The surface this binder covered was a loop carrying an aspartate, a tryptophan, a methionine, a serine and a pair of lysines, bordered by charged side chains from nearby strands and a helix. It belonged to an AbrB/MazE/SpoVT family DNA-binding domain-containing protein from Euryarchaeota.

Target sequence: MEKQLKVRKNSTVEDGAVRLSTKLLEELGISAGDMIEVVNSHISKKMRVEELDWMSKKEIELNENEIKNLETKEKAYLTIRL

The starting design was a 73-residue minibinder that met this surface with two helices.

Starting sequence: NLRAMMRTLAQMRNYQREFRRDVREERERQAQQQGLGQGQQEQIQQDQRDDDEDLRTIRRVIRRQEARVRAAQ

Modelled complex:
Amino acid sequence: MEKQLKVRKNSTVEDGAVRLSTKLLEELGISAGDMIEVVNSHISKKMRVEELDWMSKKEIELNENEIKNLETKEKAYLTIRL
Amino acid sequence: NLRAMMRTLAQMRNYQREFRRDVREERERQAQQQGLGQGQQEQIQQDQRDDDEDLRTIRRVIRRQEARVRAAQ
Repeated sequence: MEKQLKVRKNSTVEDGAVRLSTKLLEELGISAGDMIEVVNSHISKKMRVEELDWMSKKEIELNENEIKNLETKEKAYLTIRL
Repeated sequence: NLRAMMRTLAQMRNYQREFRRDVREERERQAQQQGLGQGQQEQIQQDQRDDDEDLRTIRRVIRRQEARVRAAQ
């Protein structure tokens, strides 16, 4: 299962984590604390899921360190794999 | 506590404002696209419906947080 999500920077997301909407977690059948694969082009990293119930299901939040590690930027797209 | 609830509400409202702006800008870009096939038009319409659903969810969560703040005052 793959999903493309739009990057939003948020400094309150922990290192090693991504934040996803409650709605998306329900659709994918995953929970906060689960590990998922986050992919940008040829870079992939397993990251822990944090949950937020007031963000769009089309977005993925991560802090600036992780944005740099994945070589991405705000408003670009990342792929998540279960 | 009330101060933390109010900070969260302010964050929700700021996020909502930014998301509404992003949706508006994307719809303007989509309206300028030409030469699209039927499948591409259907995907744009689905994306817009998904955004409308997100807006409804965000509004509902904000109303819930507003009620929590009122109850704590």

Each mutant was made by editing the running best, initially this starting design. All structures and binding effects here were computed, and only experiments could confirm them.

## Mutant 1: Y15L/D51K

On the binder's first helix, Tyr15 rested against the target's Arg8, Trp54 and Met55, and hydrogen-bonded to Glu59 and the Ser56 backbone. On the second, Asp51 formed a salt bridge with target Lys58. With Y15L/D51K, predicted affinity fell sharply, and no reliable binding pose emerged. Leucine lacks tyrosine's ring and hydroxyl, and the new lysine may have repelled Lys58, so either edit could have been responsible.

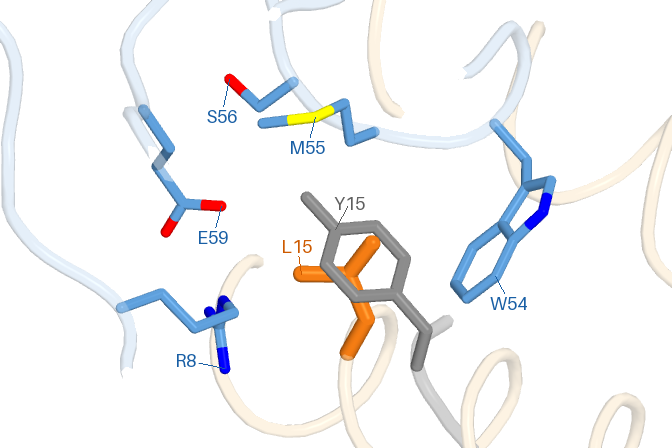
Y15L, with the old side chain in gray, the new one in orange, and target Arg8, Trp54, Met55, Ser56 and Glu59 in blue. The close-ups each come from a single predicted structure, whose polar contacts are dashed; some don't hold up in repeat predictions, and the text doesn't count them.

## Mutant 2: Q11V/D22L

Binder Gln11 grazed target Trp54, while binder Asp22 sat near the like charge of target Glu59. Making both hydrophobic was strongly disfavored by the calculation. The binder could not be placed with confidence, leaving no contacts to explain why removing an apparent repulsion did not pay off.

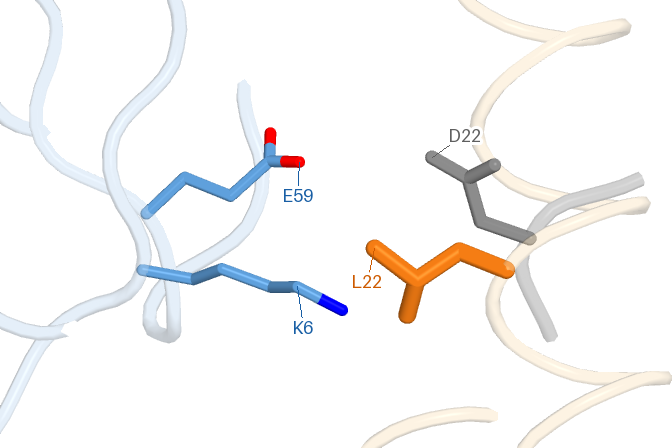
D22L beside target Lys6 and Glu59.

## Mutant 3: D51L/E53R

These edits replaced the binder's Asp51 and Glu53, which paired with target Lys58 and Lys23, respectively. Predicted affinity fell. Neither new residue held a steady contact, and binder Asp50 lost its salt bridge to target Lys57. New bridges from the first helix to target Lys75 apparently could not make up for a poorer charge match along the second.

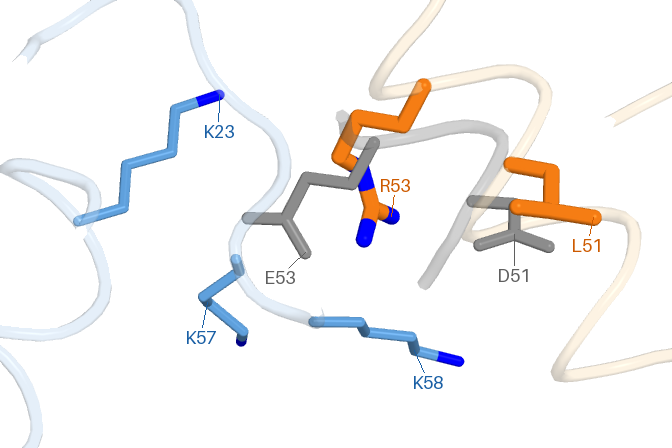
E53R and D51L with target Lys23, Lys57 and Lys58.

## Mutant 4: F19P/D54Y

The binder's Phe19 and Asp54 both lay against target Ser56, with Asp54 also hydrogen-bonding to that serine and the target's Lys57 backbone. F19P/D54Y was disfavored by the calculation. The tyrosine reached target Met55 and the Trp54 backbone, the pose shifted, and binder Tyr15 traded its hydrogen-bond partners for target Asn10 and Glu61. Either the added bulk or a proline straining the first helix could have moved the binder.

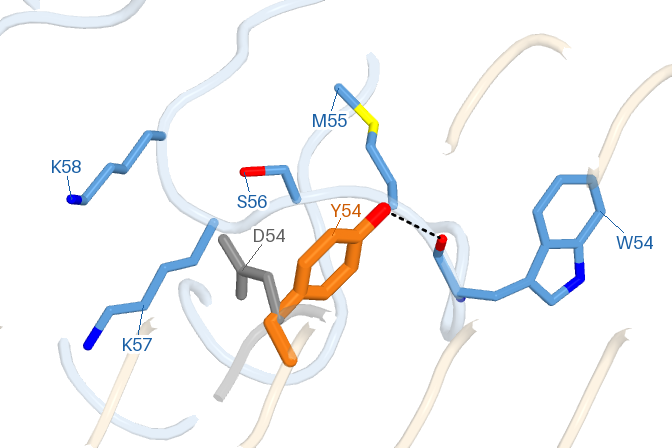
D54Y against target Trp54, Met55, Ser56, Lys57 and Lys58.

## Mutant 5: M12Q/D51T

Binder Met12 leaned on target Trp54, and binder Asp51 bridged to target Lys58. Replacing them with glutamine and threonine left predicted affinity about the same. Gln12 still covered the tryptophan. Thr51 made no steady contact, but binder Asp50 picked up a salt bridge to Lys58, which may have cushioned the loss. The starting design remained the running best.

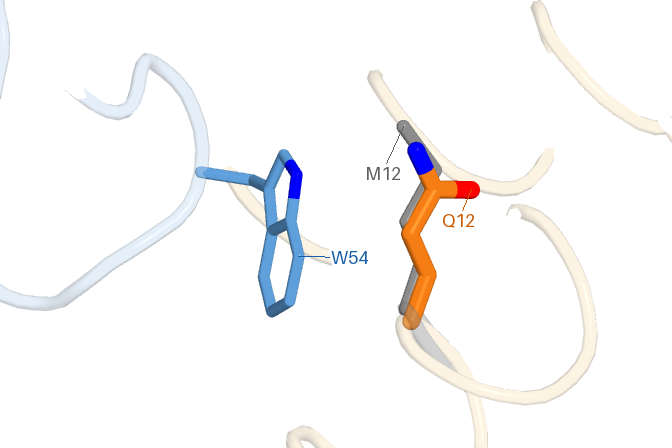
M12Q next to target Trp54.

## Mutant 6: M12G/D50Q

Here the binder gave up Met12, its contact with target Trp54, and Asp50, which lay along target Lys57 and Lys58 and formed a salt bridge with the former. Predicted affinity fell. Gly12 and Gln50 only brushed their partners, although binder Thr8 now met the tryptophan. Lost packing and lost charge pairing were both plausible causes.

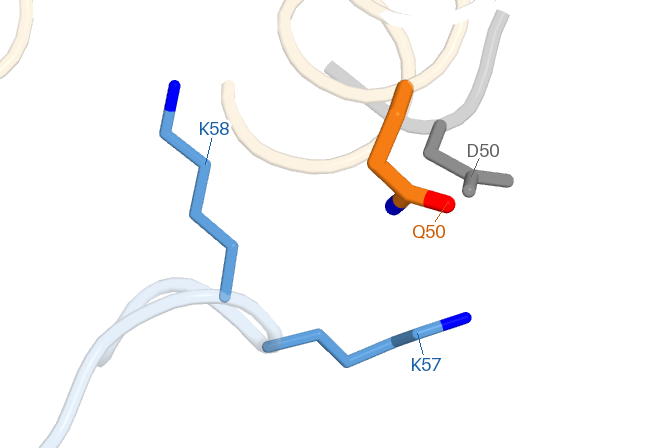
D50Q near target Lys57 and Lys58.

## Mutant 7: D47S/L55P/T57I/V61I

All of these edits fell on the second helix. The backbone of Asp47 hydrogen-bonded to target Lys58, Leu55 had no steady partner, Thr57 skimmed target Asp53, and Val61 sat against target Asp53 and Trp54. The combination was heavily disfavored by the calculation and gave no trustworthy pose. Proline was the natural suspect, since it cannot donate the backbone hydrogen bond that a helix relies on.

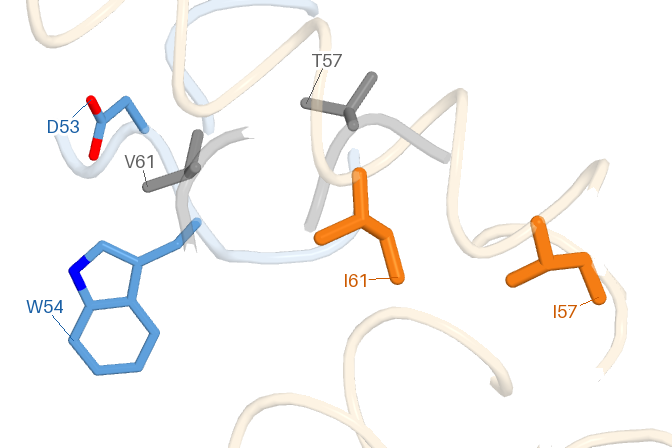
V61I and T57I laid onto the earlier design's pose, with target Asp53 and Trp54.

## Mutant 8: D47S/V61I

This mutant repeated just the edits at binder Asp47, beside target Lys58, and binder Val61, over target Asp53 and Trp54. Predicted affinity rose, making it the running best. Ser47 kept the backbone hydrogen bond to Lys58 and added one through its side chain, while the larger Ile61 covered the same residues as valine, perhaps more snugly. Either could have supplied the gain, and the result pointed to L55P or T57I as the previous mutant's problem.

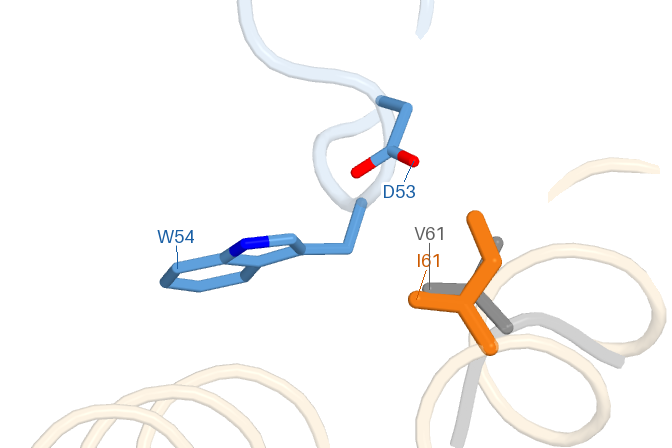
V61I against target Asp53 and Trp54.

## Mutant 9: F19S/I61V

Binder Phe19, resting on target Ser56, became serine, and binder Ile61, on target Asp53 and Trp54, returned to valine. The pair was disfavored by the calculation. Ser19 had no lasting contact and Val61 retained only Trp54, suggesting that the smaller side chains left the loop less well covered.

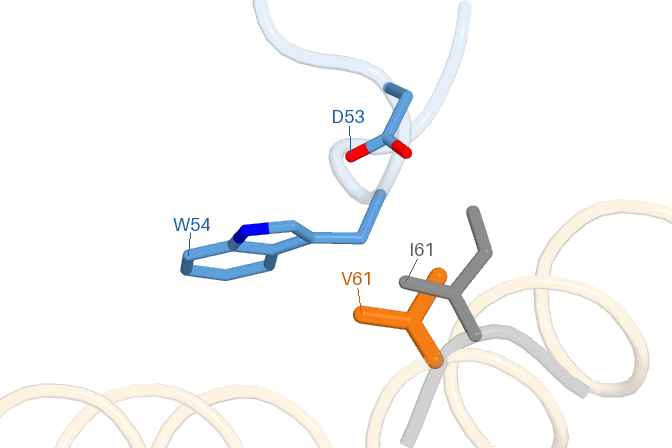
I61V with target Asp53 and Trp54.

## Mutant 10: Q16N

Gln16, next to Tyr15 on the binder's first helix, had no steady contact with the target. When it was shortened to asparagine, predicted affinity rose, and Q16N joined D47S/V61I in the running best. Asn16 made no steady contact either, so the gain belonged to this edit but the contacts did not explain it.

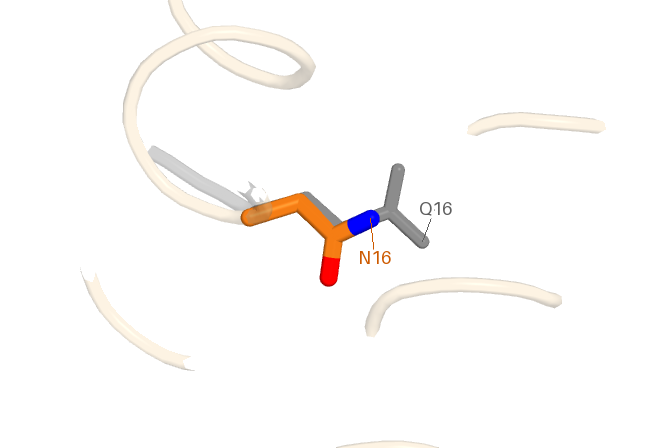
Q16N, with no target residue close enough to draw.

## Mutant 11: S47W/D51A/D54N/I61M

On the second helix, Ser47 and Asp51 held target Lys58, Asp54 hydrogen-bonded to target Ser56 and Lys57, and Ile61 covered target Asp53 and Trp54. Replacing them together made predicted affinity fall steeply. Met61 kept the same partners, but Trp47 and Ala51 let go of Lys58, and Asn54 touched Ser56 without the old hydrogen bonds. The loss of this polar network probably accounted for much of the drop.

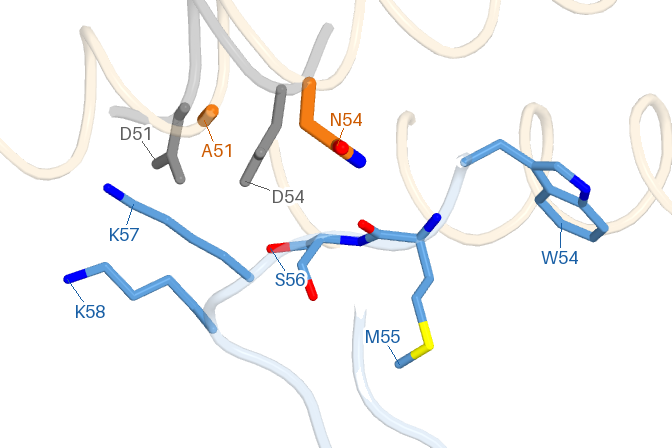
D54N and D51A along the target loop from Trp54 to Lys58.

## Mutant 12: E25Q

This edit removed the charge from binder Glu25, a first-helix residue with no regular target partner. Predicted affinity was essentially unchanged, and the edit was not kept. Gln25 also stayed out of the interface, and a new salt bridge between binder Asp22 and target Lys75 brought no evident benefit.

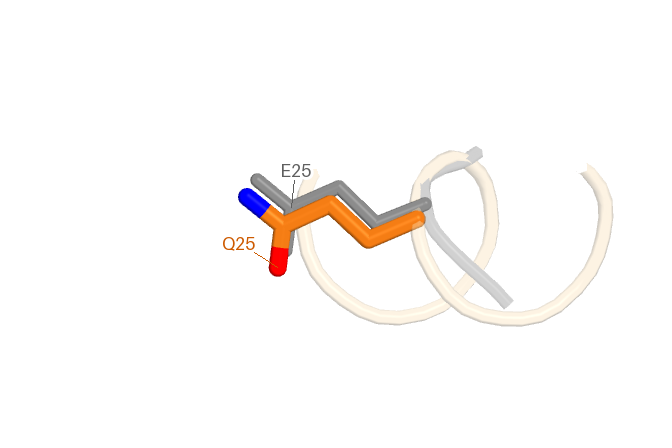
E25Q, with no target residue near enough to show.

## Mutant 13: Q11M/D54H

Methionine replaced binder Gln11 at the edge of target Trp54, and histidine replaced binder Asp54, the partner of target Ser56 and Lys57. The mutant was strongly disfavored by the calculation. Met11 did settle on the tryptophan, and His54 hydrogen-bonded to the target backbone at Trp54 and Ser56. However, the bond to the Lys57 backbone vanished, and binder Asp50 and Ile58 lost packing on target Lys57 and Trp54. A small carboxylate seemed to fit this loop better than a ring, though that edit was not tested alone.

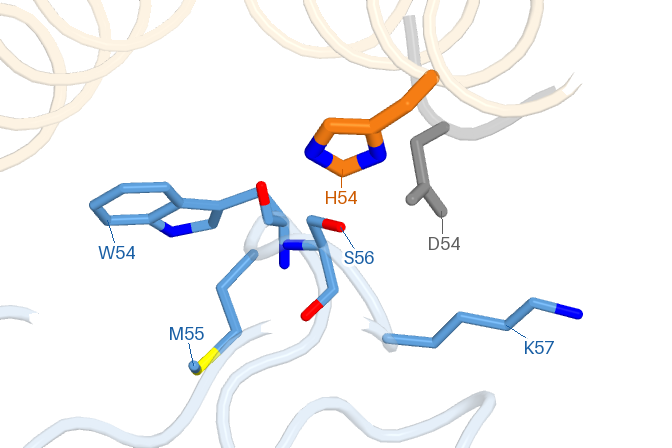
D54H among target Trp54, Met55, Ser56 and Lys57.

## Mutant 14: Q11E/F19L/E25Q/T57I

Of these binder residues, only Phe19 had a firm contact, with target Ser56. Gln11 and Thr57 lightly touched target Trp54 and Asp53, respectively, and Glu25 had no steady partner. The set was favored by the calculation and became the running best. Leu19 stayed on Ser56, the other edited positions remained peripheral, and binder Ile58 gained a contact with target Met55. Closer seating on the loop may have helped, but no single edit could be credited.

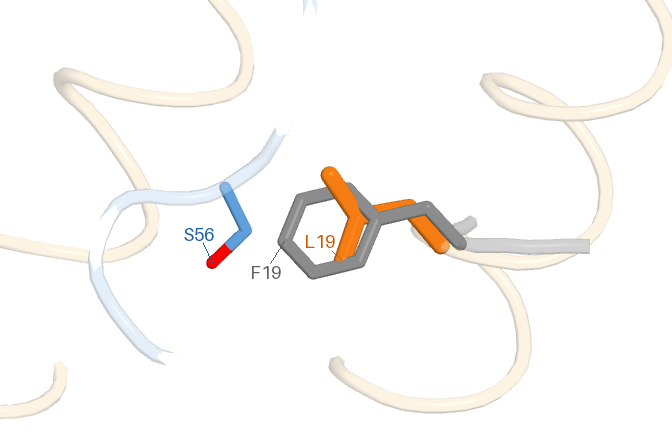
F19L beside target Ser56.

## Mutant 15: Y15Q/S47M/E53R/D54A

These edits changed binder Tyr15, nestled against target Arg8, Trp54 and Met55, along with binder Ser47, Glu53 and Asp54, which made polar contacts with target Lys58, Lys23, Ser56 and Lys57. Predicted affinity fell a long way, with no dependable pose. Stripping interactions from both helices at once probably left too little to orient the binder.

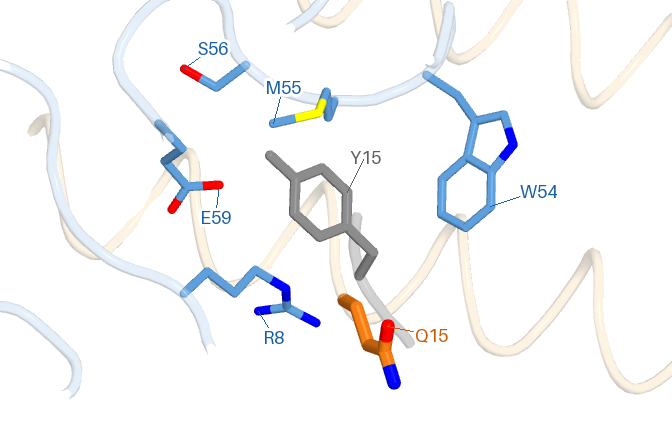
Y15Q laid onto the earlier design's pose, with target Arg8, Trp54, Met55, Ser56 and Glu59.

## Mutant 16: M5L/N16F/R59M/I61L

The binder's Met5, Asn16 and Arg59 had no stable target contacts, whereas its Ile61 lay on target Asp53 and Trp54. This combination was heavily disfavored by the calculation. No convincing complex was found, so contacts could not reveal the cause. Leucine's different branching was one candidate, and a bulky ring at the already sensitive position 16 was another.

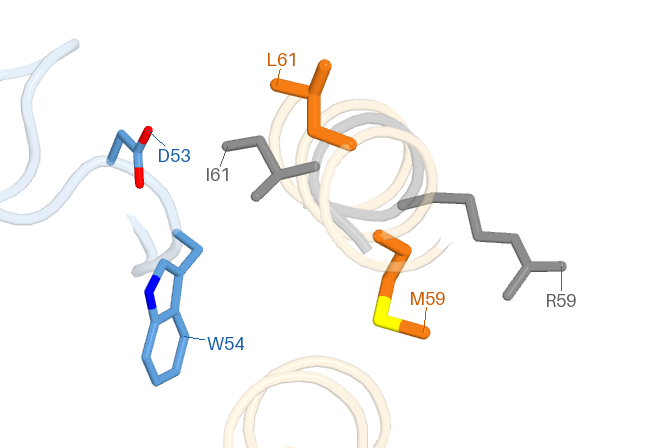
I61L and R59M laid onto the earlier design's pose, near target Asp53 and Trp54.

## Mutant 17: E18D/E53P

In the running best, binder Glu18 formed a salt bridge with target Arg8, as binder Glu53 did with target Lys23. After E18D/E53P, predicted affinity fell sharply, and the binder's placement became uncertain. Aspartate kept the charge but may have lacked the reach, while proline removed a charge and probably distorted the second helix.

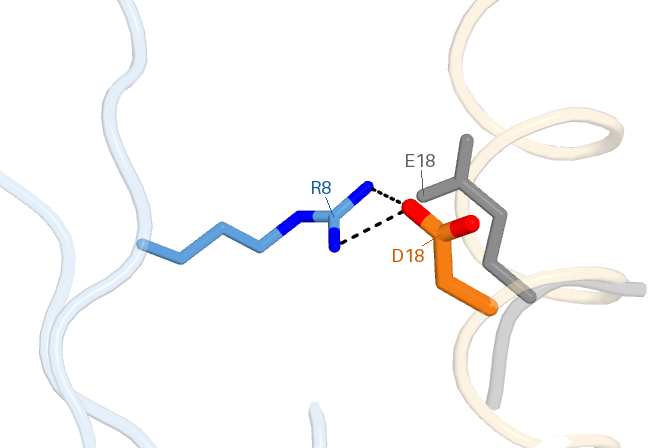
E18D next to target Arg8.

## Mutant 18: L19M/D50L

Binder Leu19 contacted target Ser56, and binder Asp50 lay against target Lys57 in a salt bridge. Swapping in methionine and leucine was strongly disfavored by the calculation. Both new side chains made only glancing contact, and binder Asp22, Asp54 and Ile58 lost their links to target Lys6, Lys57 and Met55, respectively. Together with the D50Q mutant, this suggested that an acid at position 50 helped seat the binder, although both came with a second edit.

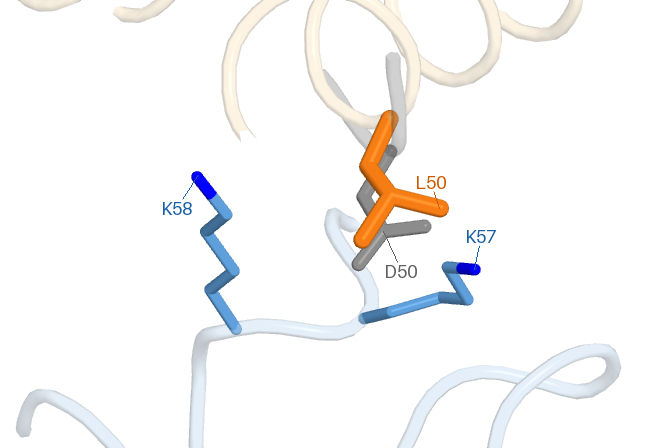
D50L beside target Lys57 and Lys58.

## Mutant 19: Y15P

Proline alone replaced binder Tyr15, with its packing against target Arg8, Trp54 and Met55 and its hydrogen bonds to Ser56 and Glu59. Predicted affinity fell drastically, and no reliable pose remained. The position clearly mattered, though the missing tyrosine contacts could not be separated from proline's likely damage to the helix.

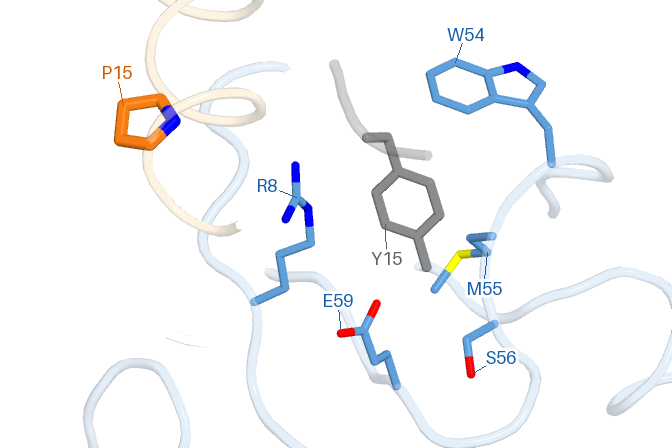
Y15P laid onto the earlier design's pose, among target Arg8, Trp54, Met55, Ser56 and Glu59.

## What this target wants

The overall best was mutant 14, carrying Q11E/Q16N/F19L/E25Q/D47S/T57I/V61I. Its predicted affinity was far above that of the start, and its interface was modelled with confidence.

Final sequence: NLRAMMRTLAEMRNYNRELRRDVRQERERQAQQQGLGQGQQEQIQQSQRDDDEDLRIIRRIIRRQEARVRAAQ

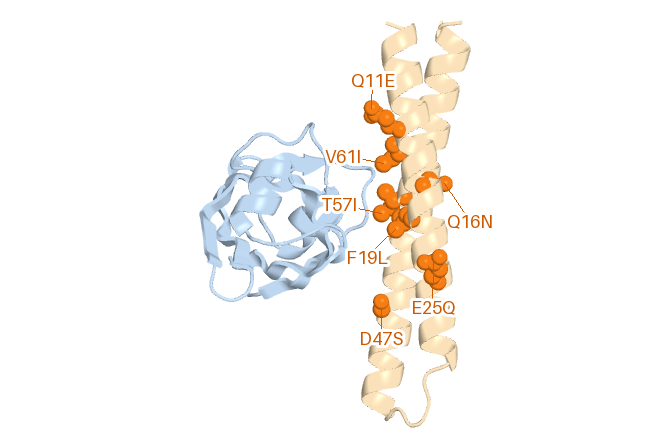
The whole final complex, with the target in pale blue, the binder in pale orange and side chains that differ from the start as orange spheres.

The predictions favored a binder that held the target loop with both helices. At the centre were binder Tyr15, combining an aromatic ring with hydrogen bonds, and binder Asp54, a short acid bonding to target Ser56 and the Lys57 backbone. Every mutant that replaced either was disfavored, though nearly all carried other edits.

Around them, the predictions favored binder acids facing target bases: Asp50 with Lys57, Glu53 with Lys23 and Glu18 with Arg8. Binder Ser47 and the apparently more replaceable Asp51 engaged target Lys58, while binder Arg64 paired with target Asp53. For packing, the best design used Leu19 on target Ser56, and Met12, Ile58 and Ile61 around target Trp54, with glutamine also appearing acceptable at position 12. Asparagine was preferred to glutamine at binder position 16, for no visible reason.

The calculations argued against prolines within the helices, rings at binder position 54, very small side chains at 12 and 19, and removing the acids facing the target's lysines when no neighbour could take over.